The target was a bacterial polymerase nucleotidyl transferase domain-containing protein, with this sequence: MVTVSDEILEKLKRFLGMVSASGLHVERAILFGSYAKGSGGTWSDIDIALVSKDFTGIGFYDRKRVNPFLIKVDSRIEPHPFRSEDFTEENPFVKEILKQGIEITRDI

The starting binder was a nanobody (VHH), with this sequence: QVQLQESGGGLVQPGGSLRLSCAASGRSLSDFYVSWFRQAPGKEREFVAVADLSYDEIFYADSVQGRFTVSRDDAKNTVYLQMNSLKPEDTAVYYCAILSVDDWPSGKFYWGQGTQVTVSA

Structure prediction before any mutation:
């Protein structure tokens, strides 16, 4: 079942740790896209949904809040921020993330 | 289980320097992300810097980049914030905090009590 390499998971955990330690309360982090499906290559984006009450809901500002930390870890990380209230199955994109995604937890 | 104590705050003129200390007891700081925050009167708490001590990686808020430097003394279990070229807008109570990632994804902060920095002519 686990198709995500230990390297990718370690990088995601480092990114999330830095983001969280900067004061953004990450409620959920979900890997999706090619790396979640096991089809990612060296040039594929590492797509991660981030859910937080601290996001504004304006994508430009929310990505700007987290992008500096990805440079320290891996520039292929593509963050997809969501406010907690926006992360519902009424959004078809969220529904697909929930269907195919791998939730990142401390035990994975 | 871990306790943090900040020190080193004070009154300084613009352009001056201060070094803040964050001393930990109970557990080694190398097990944590160590962060500095500040809060000016009437404003929300603001991120200043974060250090991943395992990888010796440090990230700074844009407002302090190039003026503030994080360092550490592992033997004293202490992290420092060197603040140079201080400006009146740097006036705030400065807090160190550590993030426990055991409660992932949200984590739990353990806060120091804060130290006042005042930059005025």

Residues are numbered sequentially along each chain, not by an antibody scheme. All structures and changes in binding described here were computed, and none was measured.

The site centred on a mostly helical stretch of the target, from E10 to G23. The binder's three complementarity-determining regions (CDRs) converged on target A21, while framework residues F37 and F47 lay against target S22. On one side, CDR2 reached target P68, F69 and K72 in another helix. On the other, CDR3 extended to target I104 and R106. Each step was made on the best design so far, called the current lead, and was compared with it.

Step 1, L99G, removed a CDR3 side chain that rested on target S20 and A21. The mutation was predicted to weaken binding greatly. The variant could not be placed on the target with confidence, so no new contacts could be assigned. Glycine offers no side chain for packing and makes a loop more flexible, and either effect could have contributed. The starting design remained the current lead.

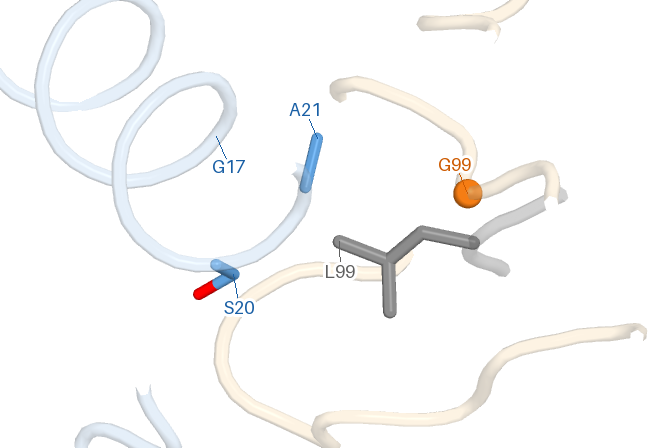
L99G beside target G17, S20 and A21, with the old side chain in gray, the new residue in orange and target residues in blue. These views use one predicted model apiece and draw its polar contacts as dashes; the text goes by what most predictions agree on, which may be fewer bonds.

In step 2, S35K replaced a CDR1 serine that formed a hydrogen bond to the backbone of target A21. This was expected to hurt severely, and serine was retained. No reliable bound arrangement emerged. Lysine can donate hydrogen bonds, but it was probably too long to stand in for serine, and its charge would be costly to bury.

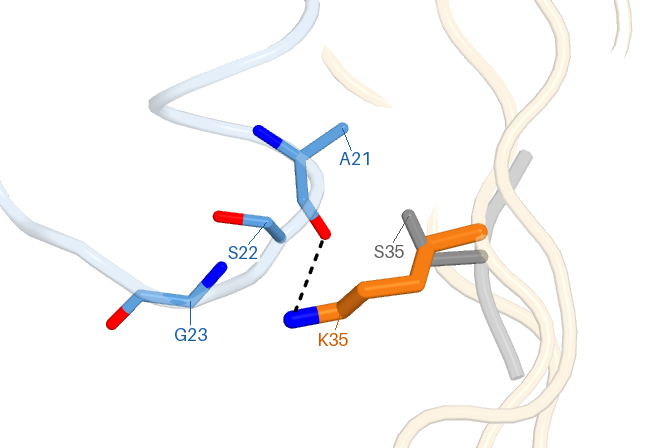
S35K near target A21, S22 and G23.

Step 3 made S35W, exchanging the same hydroxyl contact with target A21 for a large aromatic group. Binding was predicted to be far weaker, and the mutation was discarded. The position of this variant on the target was also uncertain. Because tryptophan is uncharged, bulk or loss of the serine hydrogen bond offered a better shared explanation than charge.

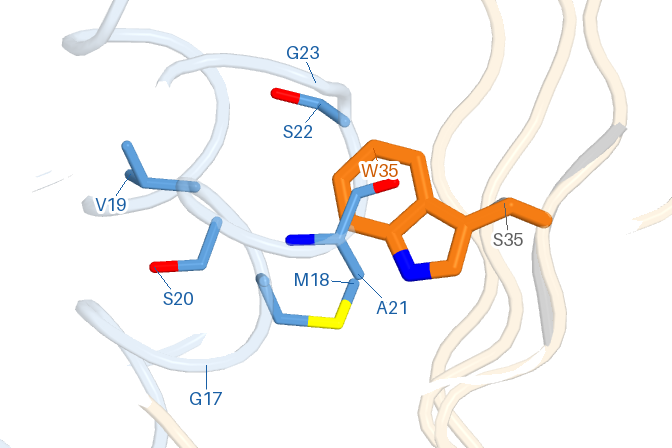
S35W superimposed on the earlier design's pose, with target residues G17 through G23.

Step 4, Y33R, altered a CDR1 tyrosine that lay across target G17, M18 and A21. Predicted binding was essentially unchanged, so the current lead stood. Arginine covered the same residues, presumably with the hydrocarbon part of its side chain. Elsewhere, binder D52 and E57 gained salt bridges to target R14 and K72, respectively. However, binder Y55 lost its contacts with target E10 and R14, and binder D102 lost its hydrogen bond to target R106. The gains and losses may have cancelled.

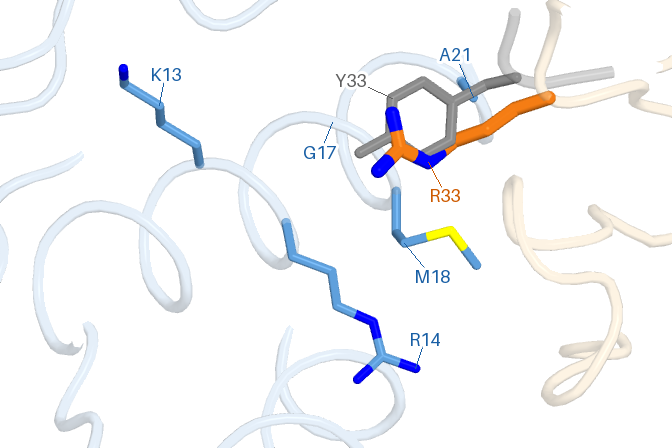
Y33R with target G17, M18, A21 and their neighbours.

In step 5, S35F put phenylalanine in place of the serine bonded to the backbone of target A21. The substitution was expected to hurt a great deal and was not kept. There was no dependable model of the complex to inspect, but a rigid ring with no hydrogen-bonding group seemed a poor match for a position so close to the target's main chain.

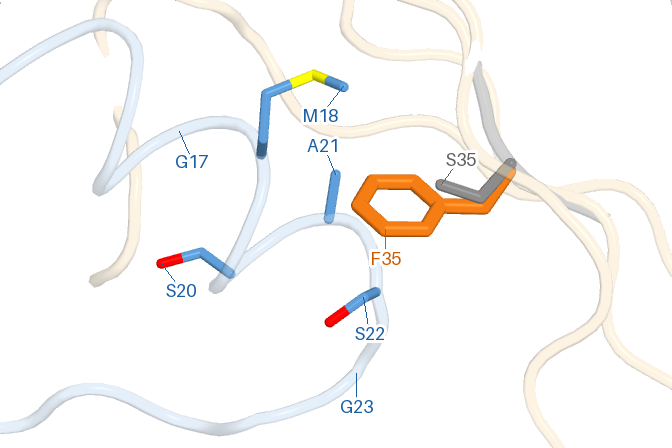
S35F superimposed on the earlier design's pose, with target G17, M18 and S20 through G23.

Step 6, S106T, added a methyl group to a CDR3 serine that only grazed target H25 and V26. It was expected neither to help nor to hurt, and it was set aside. Threonine kept a marginal contact with target V26, which suggested that this position contributed little to the interface.

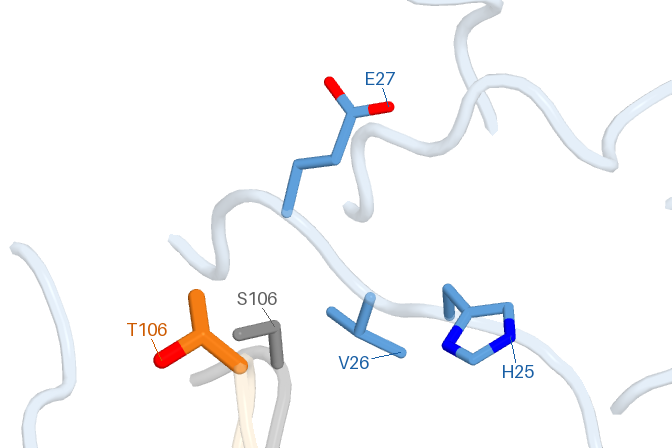
S106T alongside target H25, V26 and E27.

Step 7, Y33F, removed the hydroxyl from the binder ring covering target G17, M18 and A21. The mutation was predicted to strengthen binding, and the variant became the current lead. Phenylalanine covered the same residues, while binder F59 lost its packing against target K72, so the contacts alone did not explain the gain. One possibility was that this nonpolar patch suited a plain ring, which has no polar group to pull away from water, better than either tyrosine or arginine.

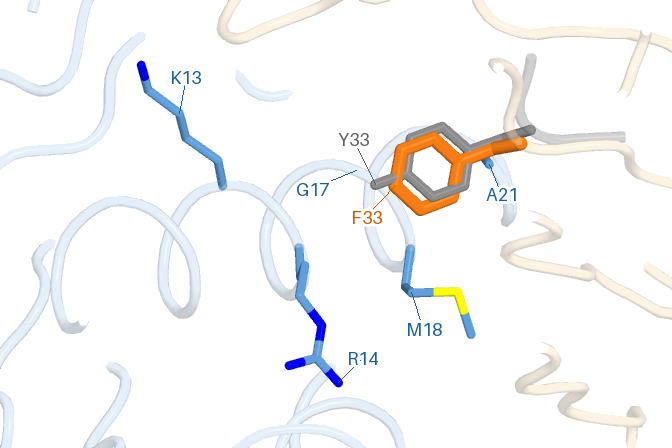
Y33F facing target G17, M18 and A21, with K13 and R14 also drawn.

With Y33F in place, step 8 introduced E57I in CDR2. The glutamate had formed a salt bridge with target R14 in the starting design, but in the current lead it only brushed target R14, M18 and K72. The mutation was predicted to weaken binding and was dropped. Isoleucine packed against target M18 and K72, and binder P105 gained contact with target T105, but binder W104 lost its packing on target R106. A negative charge near the target's basic R14 and K72 may have been worth more than the added nonpolar contact.

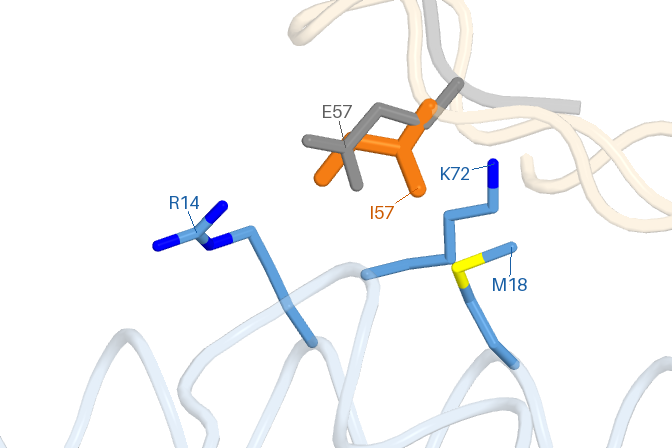
E57I among target R14, M18 and K72.

Step 9, F59V, shortened a CDR2 side chain that sat against target P68 and F69. This was predicted to strengthen binding greatly, and Y33F+F59V became the current lead. Although smaller, valine kept those partners and also reached target M18 and K72. In addition, binder F47 gained packing against target R65, and binder V50 against target S22 and F69. The phenylalanine ring had probably held the surfaces apart, whereas a compact hydrophobic residue let its neighbours settle closer.

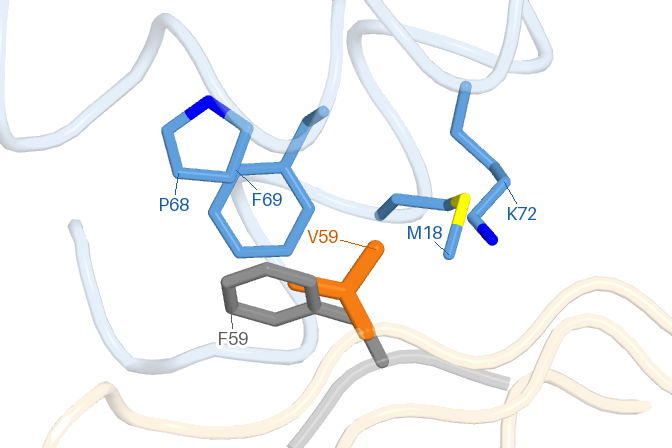
F59V with target M18, P68, F69 and K72.

Step 10, L99A, trimmed the binder leucine that contacted target S20 and A21. The change was expected to hurt, so leucine stayed. Alanine still touched target A21 but no longer packed against S20. Together with the glycine result, this suggested that the leucine filled useful space against the helix.

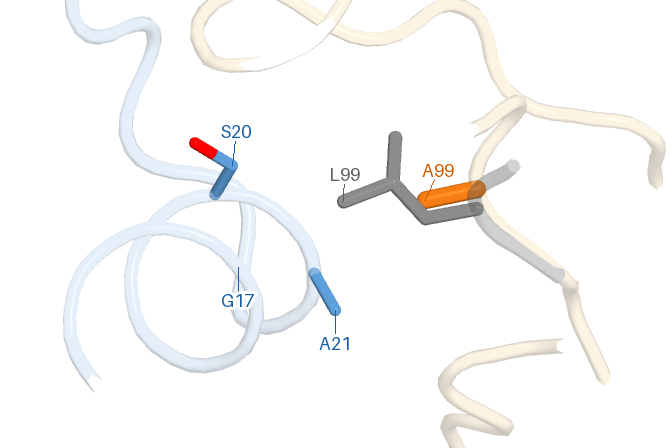
L99A next to target G17, S20 and A21.

In step 11, D102V replaced a CDR3 aspartate joined to target R106 by a backbone hydrogen bond. No appreciable change in binding was predicted, and the current lead was retained. Valine lost the hydrogen bond and made only glancing contact with the arginine. Apparently neither that bond nor the negative charge contributed much.

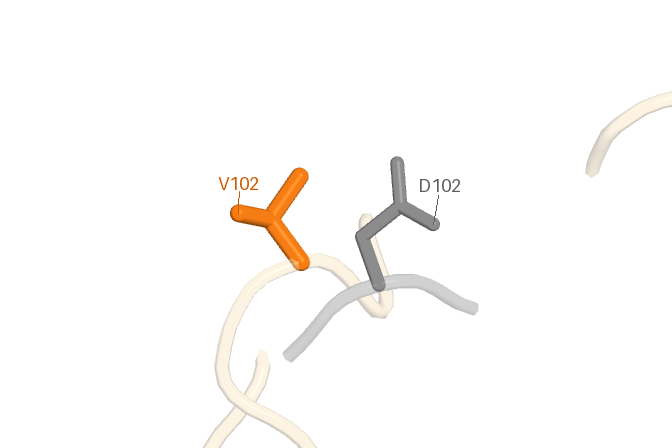
D102V, with no target residue near enough to be drawn.

Step 12, Y55F, changed a CDR2 tyrosine that hydrogen-bonded to target E10 and leaned on target R14. Predicted binding stayed about level, and the mutation was not adopted. Phenylalanine could not make the hydrogen bond but packed against both residues. Water competes for polar groups at a protein surface, so the bond may have offered little net benefit.

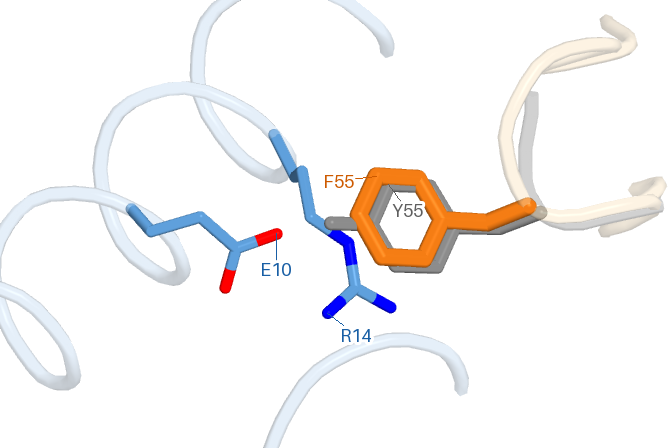
Y55F beside target E10 and R14.

Step 13 repeated S106T, now on the Y33F+F59V background, where the binder serine still only skimmed target H25 and V26. The expected effect was again neutral, and serine remained. Threonine lightly touched target V26, and binder Y55 gained packing against target E10. The agreement between the two backgrounds supported a peripheral role for this position.

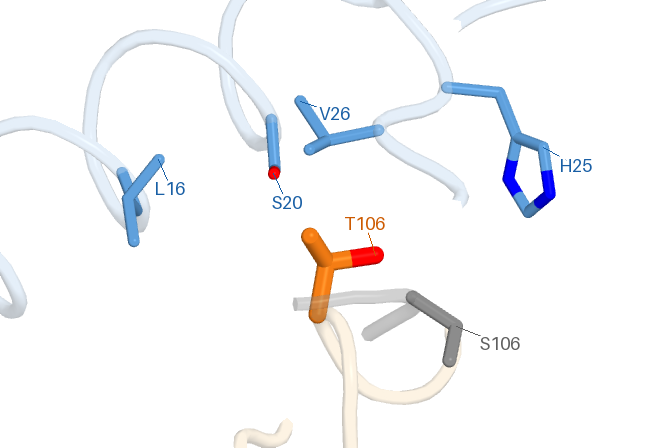
S106T with target L16, S20, H25 and V26.

Step 14, D102W, placed a bulky aromatic residue at the binder position that shared a backbone hydrogen bond with target R106. Binding was predicted to be much the same, leaving the current lead in place. The hydrogen bond survived, and the ring found no new packing partner, probably because it pointed away from the target.

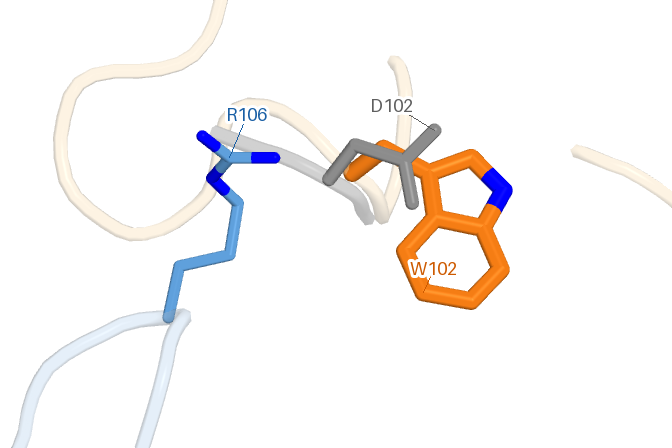
D102W near target R106.

In step 15, D102Q exchanged the same aspartate, with its backbone link to target R106, for a neutral polar residue. This too was expected to make little difference and was not carried forward. Glutamine preserved the link, and binder Y55 picked up packing on target E10. The similar results for valine, tryptophan and glutamine implied that the target was largely indifferent to this side chain.

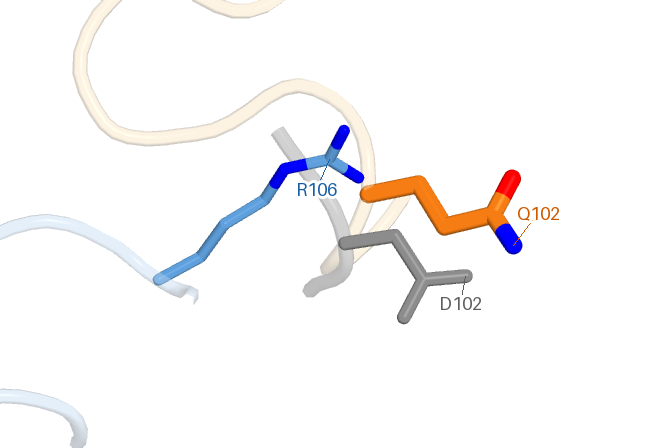
D102Q shown with target R106.

Step 16, S35I, substituted a branched aliphatic residue for the binder serine hydrogen-bonded to the backbone of target A21. It was predicted to weaken binding sharply and was rejected. Isoleucine packed against A21 but could not supply the hydrogen bond. Backbone hydrogen bonds were also lost between binder I58 and target K72, and between binder P105 and target S20, as though the extra bulk had wedged the interface open. Every replacement tried here both enlarged the side chain and removed its hydroxyl, so the two effects could not be separated.

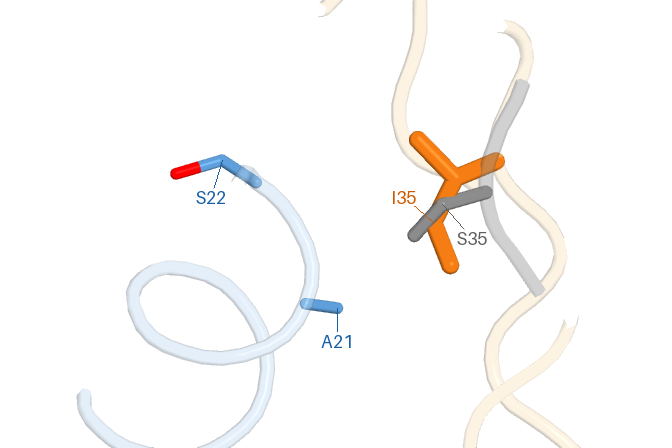
S35I beside target A21 and S22.

The best design overall was Y33F+F59V. It was predicted to bind far more strongly than the starting nanobody, although its interface was modelled with only moderate confidence.

Its sequence was: QVQLQESGGGLVQPGGSLRLSCAASGRSLSDFFVSWFRQAPGKEREFVAVADLSYDEIVYADSVQGRFTVSRDDAKNTVYLQMNSLKPEDTAVYYCAILSVDDWPSGKFYWGQGTQVTVSA

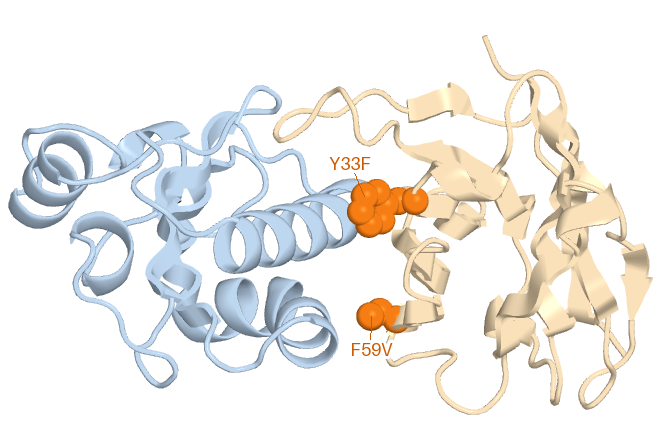
The final complex, with the target in pale blue, the binder in pale orange and the Y33F and F59V side chains as orange spheres.

For this target, the predictions favored a close, mostly nonpolar fit around target G17 to S22 and the adjoining P68, F69 and K72. Binder positions 33, 35, 59 and 99 appeared to carry that fit. Of the residues tried, the preferred ones were phenylalanine at 33, a small hydrogen-bonding serine at 35, a compact valine at 59 and, at 99, a leucine long enough to span target S20 and A21. Glutamate at binder position 57 was favored over isoleucine near target R14 and K72. Binder F37, F47, V50 and W104 supplied further packing but were never varied, while the substitutions at binder positions 55, 102 and 106 made little predicted difference. The changes to avoid, according to the predictions, were enlarging binder S35, shortening L99, making E57 hydrophobic and restoring a bulky ring at position 59.